# Mutating an antibody Fv against a Halomonas chemotaxis protein

The target, a Halomonas methyl-accepting chemotaxis protein or possibly one domain of it: MDDKMSKVDEASQKISALVASIDGIASQTNLLSLNAAIEAARAGEAGRGFAVVAQEVRRLAESSSNAARKVSSSVEITRSLLGELKETLKHLAEKK

The starting antibody Fv: VH: QVQLVQSGAEVKKPGSSVKVSCKASGYTFTKYEISWVRQAPGQGLEYLGIIEPASGMTNYNEKFKGRVTITADKSTSTAYMELSSLRSEDTAVYYCARDDVTGSLTGRGIDVWGQGTMVTVSS VL: DVVMTQSPLSLPVTLGQPASISCRSSQSLVDPFGITVLYWFQQRPGQSPRRLIYEASNRASGVPDRFSGSGSGTDFTLKISRVEAEDVGVYYCMQDNSTPPTFGQGTKLEIK

The site was a helical stretch of the target from Arg59 to Glu84, with basic Arg69 and Lys70 in the middle, followed by acidic Glu76 and hydrophobic Ile77 and Leu81. Antibody residues are marked HC (heavy chain) or LC (light chain), and unmarked residues belong to the target. Numbering is sequential along each chain.

All structures and binding effects here were computed, not measured. Each mutant was built from, and compared with, the best design so far, called the incumbent.

## LC N97A

In CDR-L3, LC Asn97 hydrogen-bonded to Ser63 and made a backbone hydrogen bond with Asn66. The alanine mutant scored far below the incumbent and could not be placed reliably on the target. Alanine has no side-chain amide, so the bond to Ser63 was probably an important anchor.

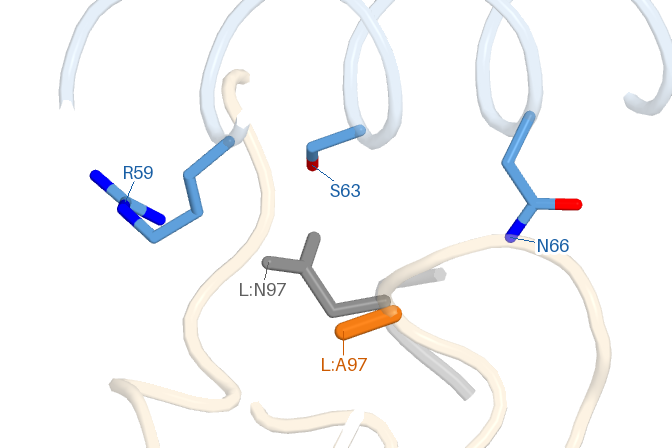
LC N97A near Arg59, Ser63 and Asn66, with the old side chain gray, the new one orange and target residues blue. Only one of the repeated predictions is pictured each time, with dashes for its possible hydrogen bonds; the text follows the consensus of the predictions, so the two can differ.

## HC A54V/N59L/V101W with LC P32D

HC Ala54 grazed Ser80, HC Asn59 rested against Arg69, HC Val101 met Lys70 and Ser73, and LC Pro32 covered Ser63 and Ser64. With all four replaced, the modelled interaction became much weaker. No dependable structure emerged. The bulky tryptophan may have crowded the helix, but its effect was not isolated.

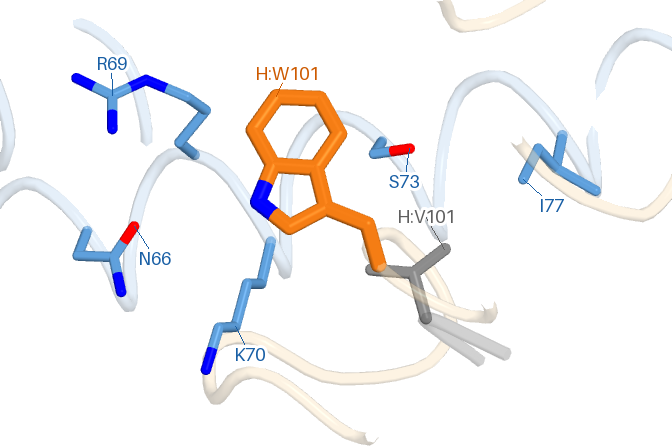
HC V101W laid onto the incumbent's pose, near Lys70 and Ser73.

## HC M57R

HC Met57, in CDR-H2, had no consistent contact with the target. Arginine scored above it, and this mutant became the incumbent. The new side chain hydrogen-bonded to Ser72, suggesting that a long residue with a polar tip suited this surface better than methionine.

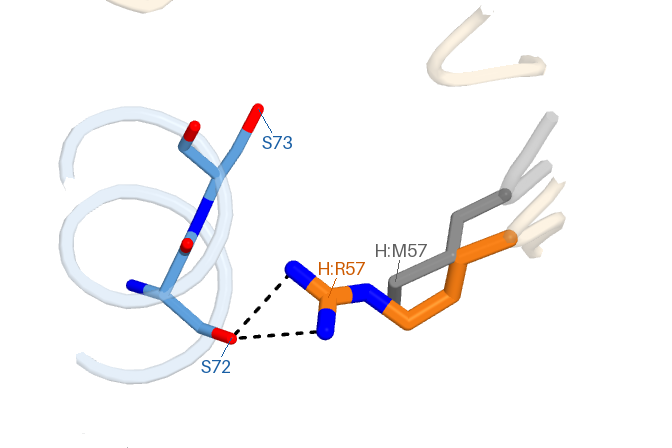
HC M57R beside Ser72 and Ser73.

## HC E52V/S55G/T106I with LC S28D

HC Glu52 hydrogen-bonded to Ser73 and, like HC Ser55, lay against Glu76. HC Thr106 made a backbone hydrogen bond with Lys70, while LC Ser28 brushed Arg59. The modelled interaction got stronger, and all four mutations were carried forward.

HC Val52 now sat against Glu76 and Ile77, and HC Ile106 only grazed Lys70. Backbone hydrogen bonds linked HC Gly55 to Glu76 and LC Asp28 to Arg59. Elsewhere, HC Arg57 traded Ser72 for a salt bridge with Glu76, LC Ser98 bonded to Glu62, and LC Asn97 lost its backbone bond. Removing a negative charge beside Glu76 plausibly helped, though no single mutation could be credited.

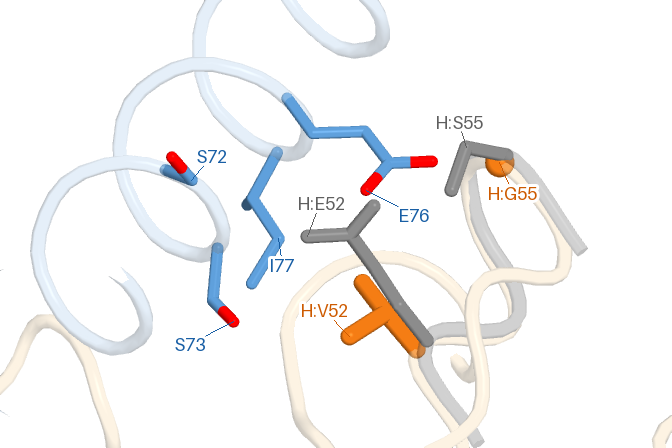
HC E52V/S55G facing Ser73, Glu76 and Ile77.

## HC T30F

At one end of the site, HC Thr30 of CDR-H1 hydrogen-bonded to Glu84. Phenylalanine scored about level with it and was not kept. The ring lay across Ser80, Leu81 and Glu84, so the added packing may have offset the lost bond.

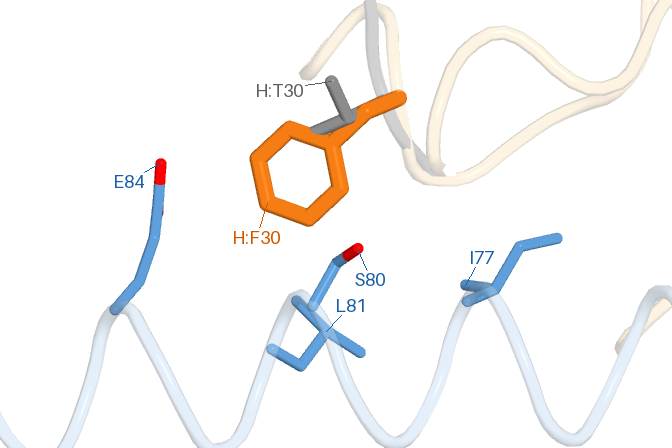
HC T30F alongside Ser80, Leu81 and Glu84.

## HC N59Q with LC D28I

HC Asn59 leaned on Arg69, and LC Asp28 held Arg59 through packing and a backbone hydrogen bond. Replacing both left the modelled interaction essentially unchanged, and the incumbent stayed. HC Gln59 added a hydrogen bond to Arg69 without evident benefit. LC Ile28 kept both contacts with Arg59, suggesting that they did not require a negative charge.

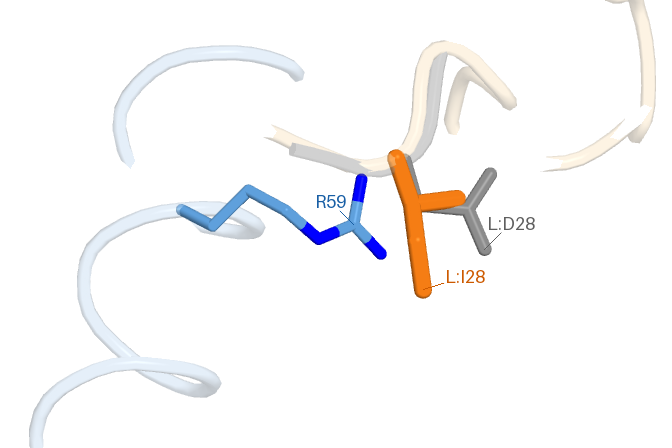
LC D28I next to Arg59.

## HC R57L with LC S98T

HC Arg57 formed a salt bridge with Glu76, and LC Ser98 hydrogen-bonded to Glu62. This mutant roughly tied the incumbent and was set aside. HC Leu57 packed against Glu76, LC Thr98 met Glu62 and Ser63, and LC Asn97 regained its backbone bond with Asn66. These contacts perhaps compensated for the two lost polar links.

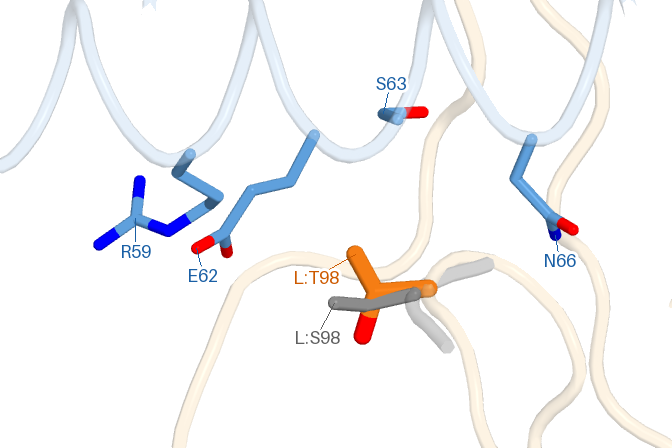
LC S98T near Glu62 and Ser63.

## HC T102Y with LC D28Y/N97R/S98R

HC Thr102, in CDR-H3, touched Ser74 and Ile77. LC Asp28, LC Asn97 and LC Ser98 bonded to Arg59, Ser63 and Glu62, respectively. The combination scored far below the incumbent and yielded no trustworthy pose. Four larger side chains may have been hard to accommodate, and losing LC Asn97 had already proved costly alone.

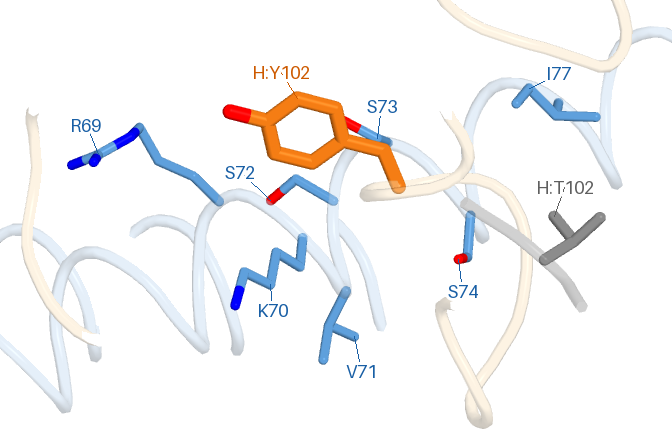
HC T102Y superimposed on the incumbent's pose, near Ser74 and Ile77.

## HC G55S with LC T99F

HC Gly55 made a backbone hydrogen bond with Glu76, and LC Thr99 hydrogen-bonded to Asn66. Changing the pair strengthened the modelled interaction, giving a new incumbent.

The restored HC Ser55 both bonded to and packed against Glu76, while LC Phe99 settled against Arg69. HC Arg57 also gained a hydrogen bond to the backbone of Arg69. Aromatic rings often pair well with arginine's flat guanidinium group, which may explain some of the gain, although the serine could also have contributed.

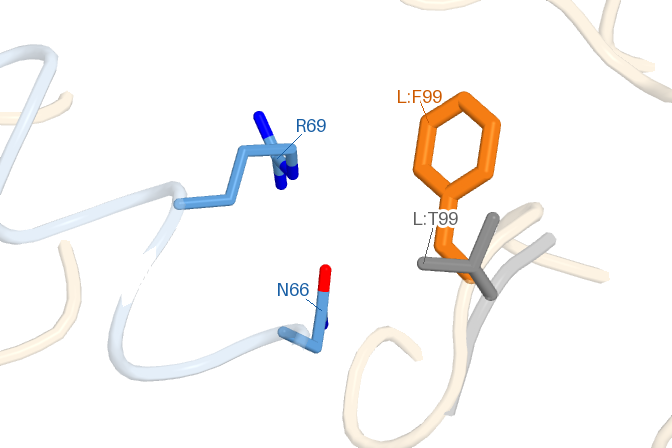
LC T99F beside Asn66 and Arg69.

## HC V101D with LC D96Y/N97Y/F99L

LC Asp96 formed salt bridges with Arg69 and Lys70, plus hydrogen bonds with Asn66 and Lys70. LC Asn97 bonded to Ser63, LC Phe99 lay on Arg69, and HC Val101 contacted Lys70 and Ser73. The modelled interaction weakened sharply, leaving the pose uncertain. Stripping out the polar network of CDR-L3 was a likely cause.

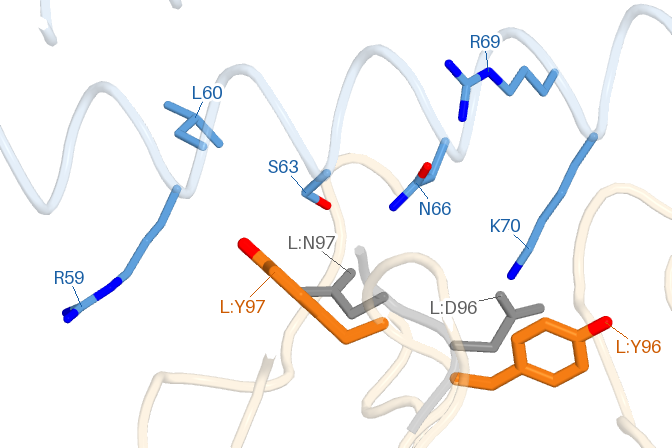
LC D96Y/N97Y with Ser63, Asn66, Arg69 and Lys70.

## HC E33R/R57S/V101W with LC S98R

Salt bridges joined HC Glu33 to Arg69 and HC Arg57 to Glu76, and both antibody residues bonded to Ser73. HC Val101 touched Lys70 and Ser73, while LC Ser98 bonded to Glu62. This mutant scored far below the incumbent, with no reliable placement. An arginine facing Arg69 could have been repelled, and the tryptophan may have been too large.

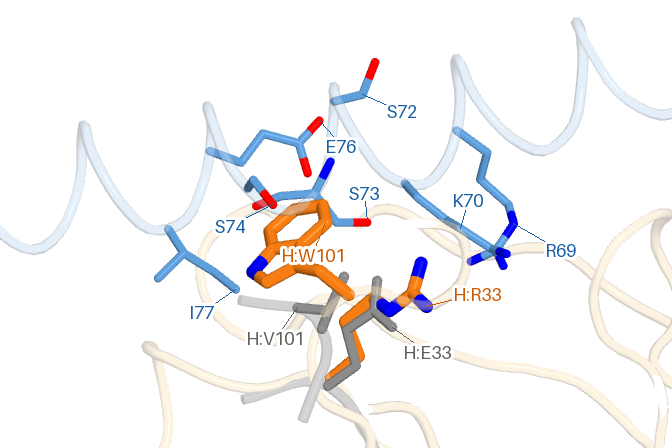
HC E33R/V101W overlaid on the incumbent's pose, near Arg69, Lys70 and Ser73.

## HC K31L/V52I/R57K with LC V37L

HC Lys31 skimmed Ile77 and Leu81, HC Val52 touched Ser73, and LC Val37 grazed Lys70. HC Arg57 linked Arg69, Ser73 and Glu76. The modelled interaction got weaker.

HC Leu31 packed against Leu81 and HC Ile52 reached Ile77, while LC Leu37 remained peripheral. HC Lys57 kept the salt bridge but neither hydrogen bond. Lysine's single amino group probably could not span as many partners as arginine, though the other mutations may have shared the cost.

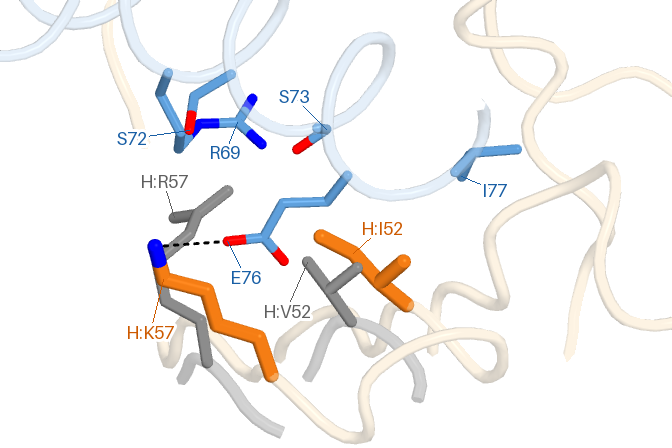
HC V52I/R57K among Arg69, Ser73, Glu76 and Ile77.

## HC A54Q with LC V30E/D31N/P32L

HC Ala54 sat against Ile77. In CDR-L1, LC Val30 made a backbone hydrogen bond with Arg59, LC Asp31 brushed Ser63, and LC Pro32 covered Ser63, Ser64 and Ala67. The mutant scored below the incumbent.

HC Gln54 bonded to Ser80, but all three new LC residues made only glancing contact, and HC Thr30 lost its bond to Glu84. Proline's rigid ring may have helped hold CDR-L1 against the helix.

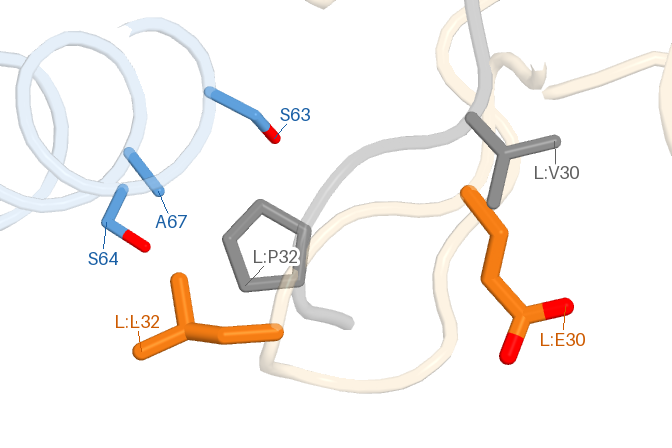
LC V30E/P32L near Ser63, Ser64 and Ala67.

## LC P32L/D96R

LC Pro32 rested on Ser63, Ser64 and Ala67, while LC Asp96 paired with Arg69 and Lys70. Replacing them made the modelled interaction far weaker, and no convincing complex was predicted. Putting a positive charge beside two basic target residues was the likeliest problem, although the proline was lost too.

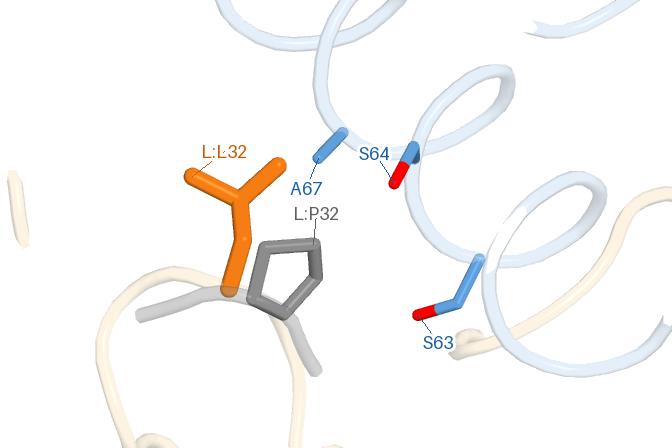
LC P32L laid onto the incumbent's pose, by Ser63, Ser64 and Ala67.

## HC Y32W/A54K

HC Ala54 packed against Ile77, which HC Tyr32 touched only lightly. The double mutant scored far below the incumbent. HC Trp32 still only grazed Ile77, and HC Lys54 lay against Ser80 instead. The HC Thr30 bond to Glu84 and some packing on Ser73 disappeared, suggesting that the larger residues disturbed the seating of the heavy chain.

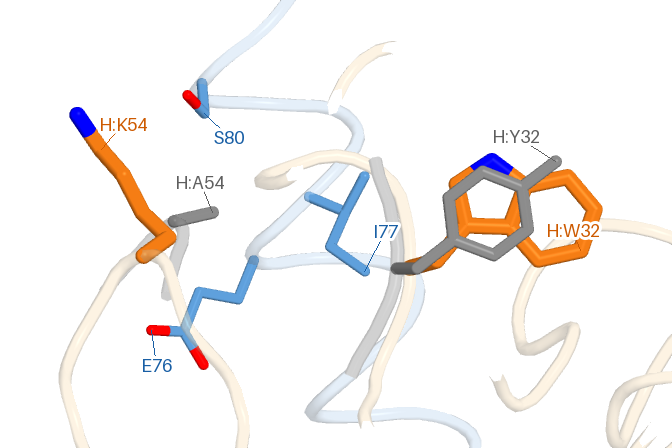
HC Y32W/A54K around Glu76, Ile77 and Ser80.

## HC E33N/I106T

HC Glu33 had a salt bridge to Arg69 and a hydrogen bond to Ser73, while HC Ile106 skimmed Lys70. The modelled interaction held about steady, so the incumbent remained. HC Asn33 kept the Ser73 bond, and HC Thr106 made similarly faint contact with Lys70. This particular salt bridge therefore appeared dispensable.

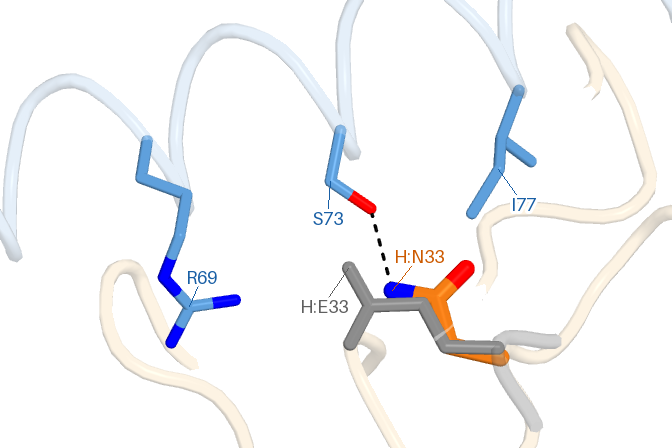
HC E33N near Arg69 and Ser73.

## HC V52Y with LC N97T

HC Val52 lay against Ser73, and LC Asn97 hydrogen-bonded to Ser63. With tyrosine and threonine in their places, the design scored far below the incumbent.

HC Tyr52 contacted Glu76 and Ile77, while HC Ala54 lost Ile77 and HC Thr30 lost its bond to Glu84. LC Thr97 made a backbone bond with Asn66 but no bond to Ser63. Crowding by the ring, loss of the asparagine, or both could have been responsible.

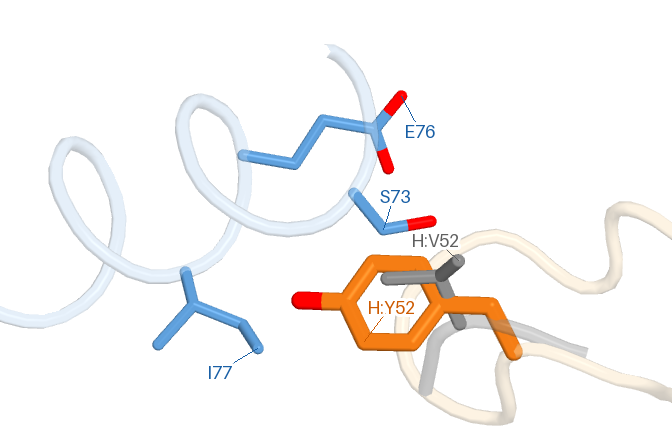
HC V52Y beside Ser73, Glu76 and Ile77.

## The final design: HC E52V/M57R/T106I with LC S28D/T99F

The best design overall: VH: QVQLVQSGAEVKKPGSSVKVSCKASGYTFTKYEISWVRQAPGQGLEYLGIIVPASGRTNYNEKFKGRVTITADKSTSTAYMELSSLRSEDTAVYYCARDDVTGSLIGRGIDVWGQGTMVTVSS VL: DVVMTQSPLSLPVTLGQPASISCRSSQDLVDPFGITVLYWFQQRPGQSPRRLIYEASNRASGVPDRFSGSGSGTDFTLKISRVEAEDVGVYYCMQDNSFPPTFGQGTKLEIK

It scored far above the starting design, and its interface was predicted with moderate confidence.

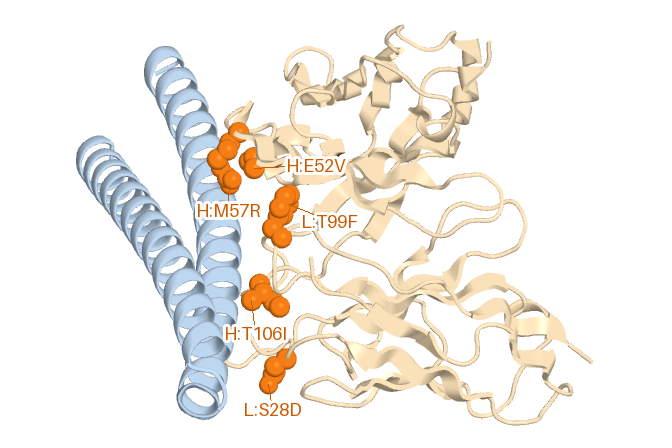
The final complex, with the target pale blue, the antibody pale orange and side chains that differ from the start as orange spheres.

## What this target wants from a binder

The predictions favored a polar core in CDR-L3: acidic LC Asp96 facing Arg69 and Lys70, and the amide of LC Asn97 at Ser63. Of the two, only the asparagine was tested alone. Aromatic LC Phe99 against Arg69 and compact LC Pro32 against the helix appeared to support that core.

In CDR-H2, they favored small, uncharged HC Val52, HC Ala54 and HC Ser55 around Ser73, Glu76 and Ile77. HC Arg57 reached several polar partners, although leucine was tolerated there in one pairing. HC positions 30, 59 and 106 and LC position 28 also accepted alternatives, and HC position 33 accepted a neutral residue that still bonded to Ser73.

The predictions argued against replacing LC Asn97. On the less direct evidence of combined mutations, they also disfavored positive charge at LC position 96 or HC position 33, and bulky side chains at HC positions 52, 54 and 101.